The target was PH0637, a UPF0111 family protein from Pyrococcus horikoshii. The site, addressed here with an antibody Fv, was a patch of helices and adjoining loops rich in acidic side chains.

Target sequence: MIKMQVWKKLFAKSPFKPLIRHAEVVVQTVETLEKALDSWARGDYENMKEYAKKVDDLEDIADKIKSELRDSITSKLLMPVQRTDILEYLHMQDKIADAAEDTAKWLLIKRNLDSIPNDIKDIILKMGKESIKAAKLVYEAIKQLDNVLESGFAEKEIKKEYKIIKQIEEVESKIDGLDSKLMEIVFTSELDWKDGLYILNIARTLSNISDKAKDTAERIRVLMNK

Starting Fv: VH: QVQLVQSGAEVKKPGASVKVSCETSGYTFTSYGISWVRQAPGHGLEWMGWISAYNGRTNYAQKLQGRVTMTTDTSTSTAYMELRSLRSDDTAVYYCARTSYLPGDYVRFDYWGQGTLVTVSS VL: DIQMTQSPSSVSASVGDRVTITCRASRGISSYLAWFQHKPGKAPKLLIYRASTLESGVPSRFSGSGSGTDFTLTISSLQPEDFATYYCQQYNTFPYTFGQGTRLEIK

Backbone model:
Amino acid sequence: MIKMQVWKKLFAKSPFKPLIRHAEVVVQTVETLEKALDSWARGDYENMKEYAKKVDDLEDIADKIKSELRDSITSKLLMPVQRTDILEYLHMQDKIADAAEDTAKWLLIKRNLDSIPNDIKDIILKMGKESIKAAKLVYEAIKQLDNVLESGFAEKEIKKEYKIIKQIEEVESKIDGLDSKLMEIVFTSELDWKDGLYILNIARTLSNISDKAKDTAERIRVLMNK
Amino acid sequence: QVQLVQSGAEVKKPGASVKVSCETSGYTFTSYGISWVRQAPGHGLEWMGWISAYNGRTNYAQKLQGRVTMTTDTSTSTAYMELRSLRSDDTAVYYCARTSYLPGDYVRFDYWGQGTLVTVSS
Amino acid sequence: DIQMTQSPSSVSASVGDRVTITCRASRGISSYLAWFQHKPGKAPKLLIYRASTLESGVPSRFSGSGSGTDFTLTISSLQPEDFATYYCQQYNTFPYTFGQGTRLEIK
């Protein structure tokens, strides 16, 4: 309580505001990836390529914000929250954008998708939509951590935080279910082996988005517990 | 109101070509594809191929590869199917059908043209 | 190519009867199957898509079921306007093949 009052006086802002700024760019990155996936499923390689380039640009912006924040945090002598905990959160949150860029890189490899069945494209699109939901929930979770701080750790605000974290875990579980279903379809279909590898790698990178969202949610629990 | 209106019946000699038009209205033409389906007398429906009105990409039934060309004209919202080197077994009613693109919307053949009878006889 | 096999080839039935038509795919198509009604001189009419979803404006007496390779169209109480040829179509993988058709005739 007293530490928080002194901290607010020294910094004028919540210690979580820089993490919220980074999360905004991460959400933009994953939203742009969804547009790339929609174009990909349609067979529109040129629009997909344009969106994939934007994903790369946004990931670069997220990485630059991470570097600026890492430098700012490590130069400060007194902090009300452990620097290691903030840096680990930032690392995990940045990995969400990295995974989105990896997905975009895989989409670029194949120009003609006629050999890819519609049920496979549908599962990939569903995984993409859930990945965006996961990233948006991470954004809401870090914003809610700011609310927990401002309320003086009121029980009502802590309960809201745990609800958001639970929703992230549920989305990650749903993506794991979709990935398992996709794997079964790929291994029981008449796909060429290169197409199978292509699809499974796209699915792996999409699953990694939600895995990193879940890891980020675990770091919020650490940040909330002093 | 979605409509697909096809060109009129044609009579052709073996070896000739036919080009059937499918004029669309009541929707955004470039948001959908067009499939072509035919039915020979006494036979079932046969899928001939598909064209994207968005980017002109096509996929043809293997049986017709090399004899069929599907095109679109976005300025008139019209799809075309040309079948060359006609044979007597190409006598059929030819249909165009609107086909959605996205797997999330599920590809389906929701609106059809009225059909065009093409008769190939010597 | 995925082969679509319908059964029976034809069925004779009376108004009010329950009619069931089956369709089998040679490989798995998940739920990417449509049913069409086709009357002579008319365009085919979409009845069912995604195996079980009723197209807008189609009477509720029509229903579809199945997934994977085995699919069924059911007409719960046959009406005079239902006498037609019925086709299934898979649309999971190019080419989007049709079944051979089932003629539904007046008994």

Numbering runs sequentially along each chain, and residues without a VH or VL label belong to the target. All structures and effects on binding described here were computed, and none was measured.

In the starting model, VL S30, Y32, Y91, N92 and Y96 made hydrogen bonds across target N118, D119 and D122. VH R57 and N59 held target D114, VH Y54 bonded to target D44 and N47, and CDR-H3 lay against R42, K121, D122 and L125.

The first variant, VL Y96Q in CDR-L3, made predicted binding far weaker. The tyrosine had hydrogen-bonded to target N118, whereas glutamine found no lasting partner. Glutamine can also form hydrogen bonds, but it probably lacked the reach and rigidity of the ring. Further off, VH Y54 shifted from target D44 to E46, and VL R27 left target E190. The starting design remained the parent.

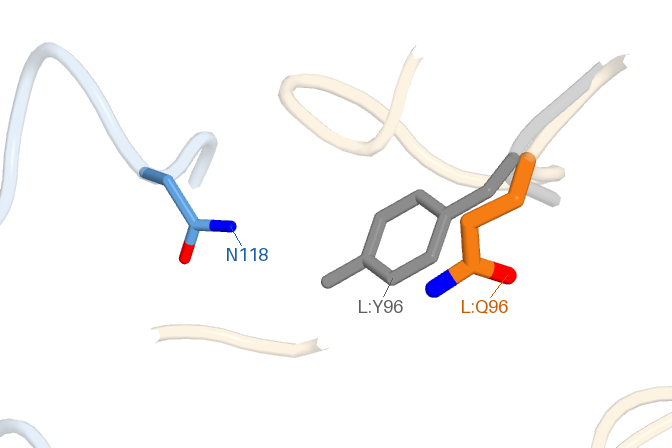
VL Y96Q is shown with the old side chain in gray, the new one in orange and target N118 in blue. In every panel, a dashed line is a polar contact in that particular model; the description keeps to bonds found in a majority of the models.

With VL S31D+T93Y+F94Y, predicted affinity increased, and this variant became the parent. In CDR-L3, VL T93 had only grazed target P117, while tyrosine packed against it, as aromatic rings often do with proline. VL Y94 rested on target D114 as the phenylalanine had, and VL 31 in CDR-L1 made no stable contact in either form. VL R27 lost its contact with target E190. The proline packing was the likeliest source of the gain, although no mutation was tested alone.

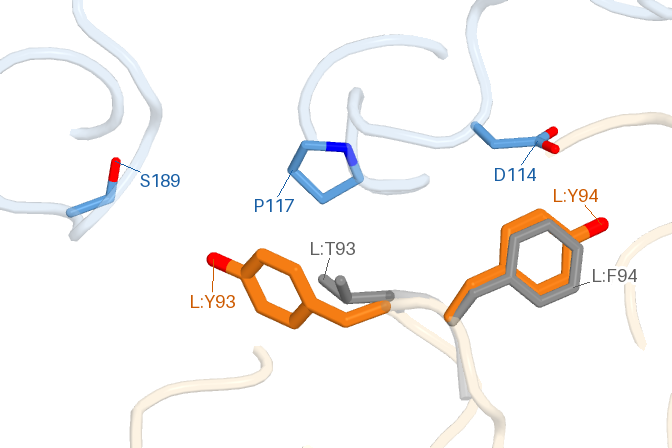
VL T93Y+F94Y is shown with target D114, P117 and S189.

VH Y54W+Y106W left predicted binding about the same, so the parent stayed. In CDR-H3, VH Y106 had made no lasting contact, but tryptophan settled against target A41, N118, K121 and D122 and hydrogen-bonded to D122, as did the VH G104 backbone. In CDR-H2, replacing VH Y54 removed its hydroxyl and its bonds to target D44 and N47. VL Y94 also lost its packing on target D114, and VL Y96 its bond to target N118. Gains and losses may have cancelled.

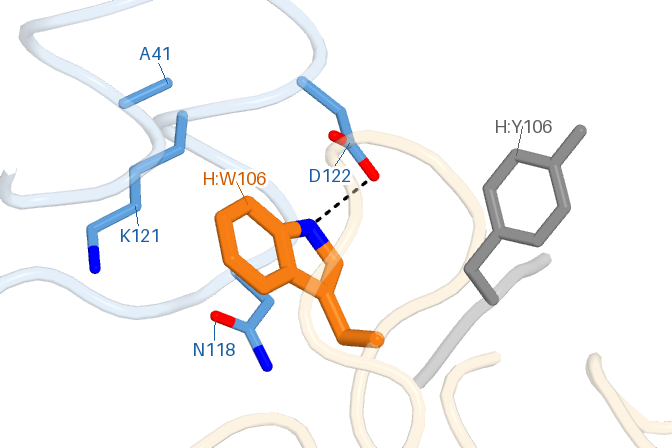
VH Y106W is shown with target A41, N118, K121 and D122, with the old binder laid onto the new pose.

The predicted effect of VH S31D + VL G28R+R50K was positive, and all three mutations were carried forward. None of the new side chains, in CDR-H1, CDR-L1 and CDR-L2 respectively, held a steady contact, and VL R50 had only brushed target D122. VH L102 gained packing against target R42, but the contacts did not really explain the improvement.

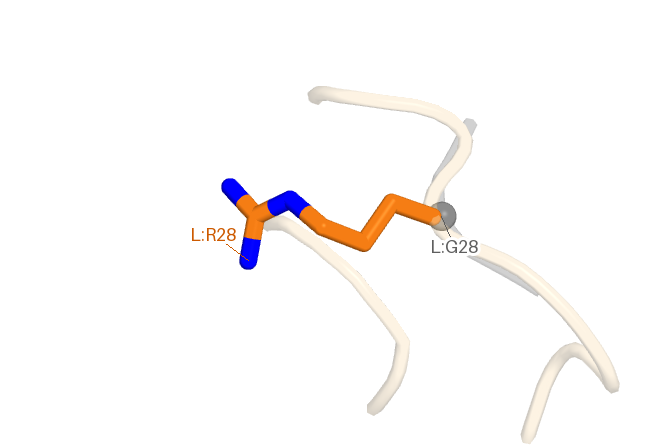
VL G28R is shown with no target residue close enough to draw.

For VH Y106W + VL R27Q+D31E, the modelled interaction was essentially unchanged, and the parent was kept. The tryptophan packed on target N118, K121 and D122, and both it and the VH G104 backbone bonded to target D122. However, VL R27 in CDR-L1 formed a salt bridge with target E190 in this parent, which neutral glutamine could not retain. VL 31 stayed out of contact.

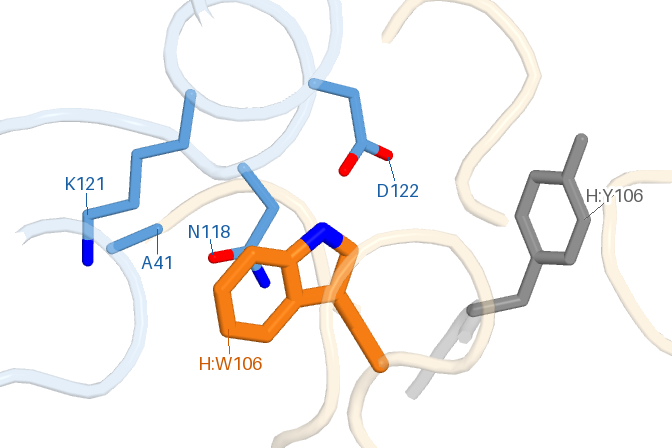
VH Y106W is shown beside target A41, N118, K121 and D122.

VH Y106W+R108P + VL R27Q was expected to bind about as well as the parent and was not retained. VH W106 and G104 again bonded to target D122, though the indole packed only on N118. The E190 salt bridge went, as did the packing of VH L102 on target R42. VH 108 made no steady contact as either residue, so any influence of proline was presumably on the shape of CDR-H3.

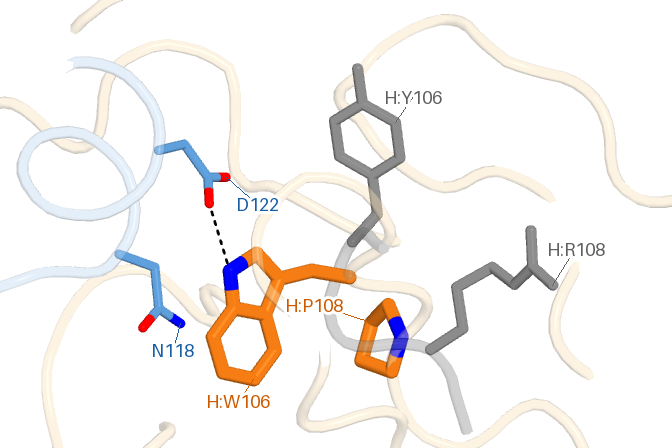
VH Y106W+R108P is shown with target N118 and D122.

Predicted affinity held level with VH L102K+Y106W, leaving the parent in place. Tryptophan made its familiar contacts with target N118, K121 and D122. VH L102 had packed on target A41 and R42, whereas lysine scarcely reached R42, whose positive charge it shares. VH Y101 also came off target R42 and VH Y54 off target D44, perhaps offsetting what the tryptophan added.

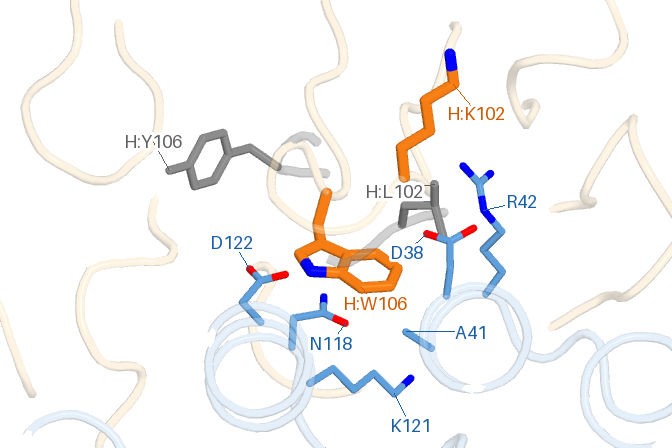
VH L102K+Y106W is shown with target D38, A41, R42, N118, K121 and D122.

VH Y106W + VL R27Q+R28Y had a neutral predicted effect and was set aside. The indole lay on target A41, D122 and L125, still bonding to D122, and VL Y28 packed on hydrophobic target I185 where arginine had found no partner. In exchange, the E190 salt bridge and the bond from VL S30 to target D119 disappeared, along with some packing by VH Y54 and L102.

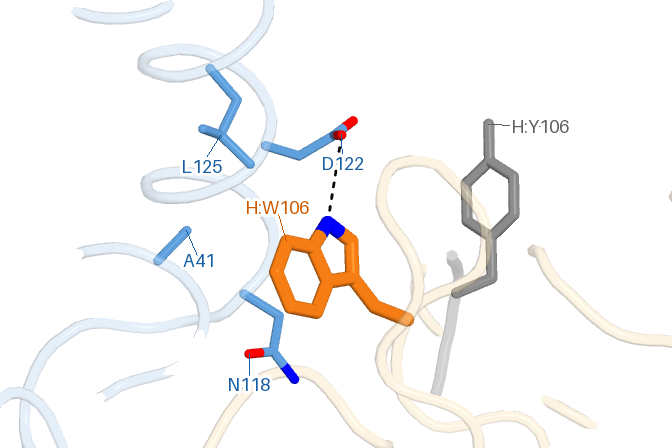
VH Y106W is shown with target A41, N118, D122 and L125.

With VH Y106W + VL R27K, predicted binding hardly moved, and the parent stood. The tryptophan packed on target N118, K121 and D122, and VH W106 and G104 bonded to target D122. Lysine preserved the charge at VL 27 but only skimmed target E190, suggesting that the salt bridge depended on arginine's longer, forked side chain.

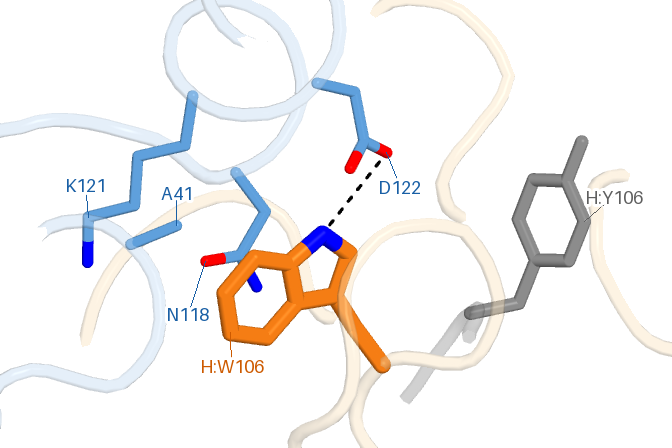
VH Y106W is drawn against target A41, N118, K121 and D122.

VH L102K+Y106W + VL R28Y made the modelled interaction slightly stronger and became the parent. Tryptophan packed on target A41, N118, K121 and D122, and it and the VH G104 backbone bonded to target D122. VH K102 gave up the leucine's packing, and VL Y28 only brushed target D119 and I185. This variant differed from the earlier VH L102K+Y106W only by VL R28Y, and this time VH Y54 and Y101 kept their contacts. The small gain may have come from adding the indole without losses elsewhere, though how VL Y28 helped was unclear.

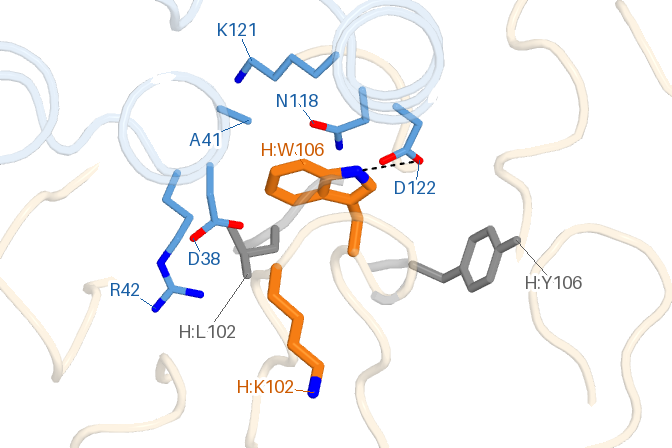
VH L102K+Y106W is drawn among target D38, A41, R42, N118, K121 and D122.

On its own, VL R27Q produced no clear change in predicted affinity and was not adopted. In this parent the arginine simply packed on target E190, and glutamine did likewise, so a positive charge there seemed dispensable.

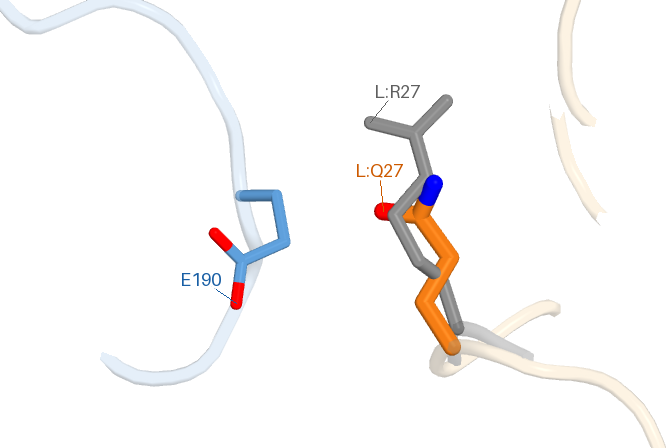
VL R27Q is shown with target E190.

VH P103H+W106N was expected to be a weaker binder, and the parent was retained. VH P103 had rested on target L125, while histidine packed on D122, L125 and K126 and bonded to the D122 backbone. Asparagine bonded to target N118 but gave up the indole's broad packing and its bond to D122, and VL S30 lost its bond to target D119. Losing the large ring, or proline's restraint on CDR-H3, could explain the decline, but the two were not separated.

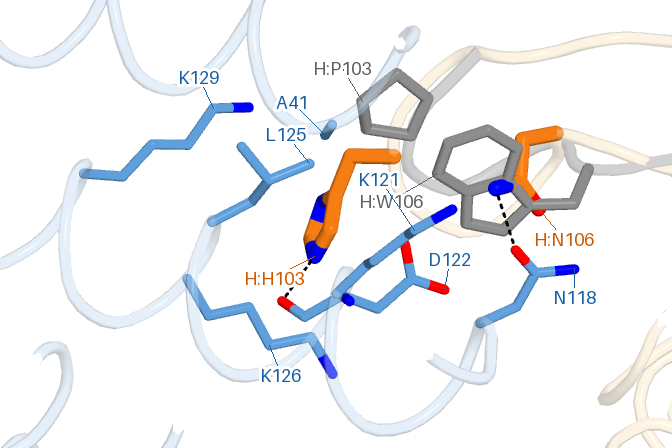
VH P103H+W106N is shown with target A41, N118, K121, D122, L125, K126 and K129.

VH K102L + VL R27Q+Y28R left the modelled interaction much as it was and did not replace the parent. Leucine, like lysine, only grazed target R42. VL Q27 had a looser contact with target E190, and VL R28 traded faint contacts with target D119 and I185 for one with T188. VH W106 remained, so neither mutation that had arrived with it appeared essential.

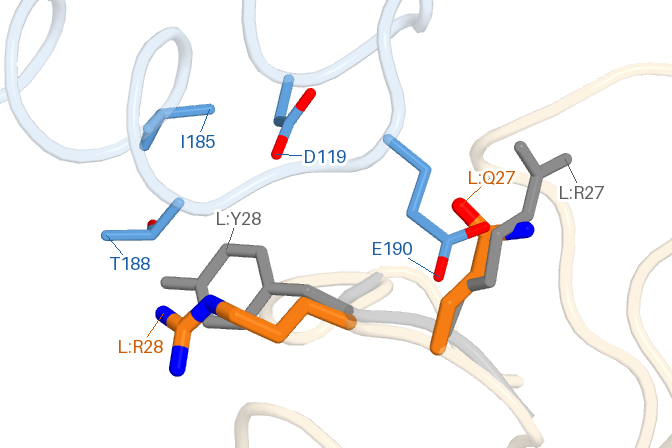
VL R27Q+Y28R is shown with target D119, I185, T188 and E190.

Predicted binding for VH G56K + VL R27Q+Y28R was on a par with the parent, which was kept. VH 56 in CDR-H2 had no stable contact before or after, VL R28 had none, and VL Q27 only just reached target E190. Positive charges without a partner apparently added little, even near an acidic site.

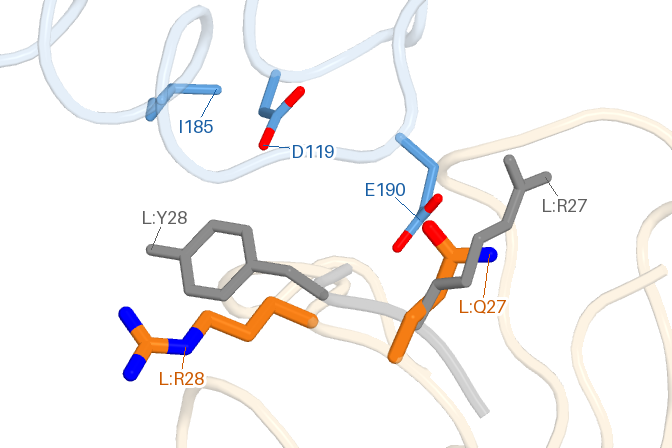
VL R27Q+Y28R is shown with target D119, I185 and E190.

The best design overall therefore carried VH S31D+L102K+Y106W and VL G28Y+S31D+R50K+T93Y+F94Y. Its predicted binding was far stronger than that of the starting Fv, and its interface was modelled with confidence.

Final Fv: VH: QVQLVQSGAEVKKPGASVKVSCETSGYTFTDYGISWVRQAPGHGLEWMGWISAYNGRTNYAQKLQGRVTMTTDTSTSTAYMELRSLRSDDTAVYYCARTSYKPGDWVRFDYWGQGTLVTVSS VL: DIQMTQSPSSVSASVGDRVTITCRASRYISDYLAWFQHKPGKAPKLLIYKASTLESGVPSRFSGSGSGTDFTLTISSLQPEDFATYYCQQYNYYPYTFGQGTRLEIK

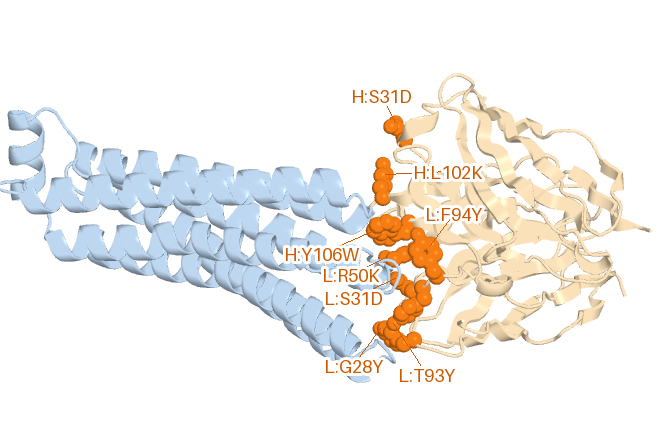
The whole final complex is shown with the target in pale blue, the binder in pale orange and the side chains that differ from the start as orange spheres.

Taken together, the predictions favored a binder that surrounded target N118, D119 and D122 with hydrogen bonds, from VL S30, Y32, N92 and Y96 and the backbones of VL Y91 and VH G104. On the flank, the best models had VH R57 and N59 as basic and polar partners for target D114, VH Y54 bonded to target D44 and N47, and VH Y101 on target R42. Aromatic rings suited VL 93 over target P117 and VL 94 beside target D114. Tryptophan at VH 106 fitted between target A41 and the helix bearing D122, though most variants that introduced it only matched their parent. VL 27, VL 28 and VH 102 tolerated different side chains. The predictions argued most clearly against replacing VL Y96 with the shorter glutamine, and also against exchanging VH P103 and W106 together for histidine and asparagine.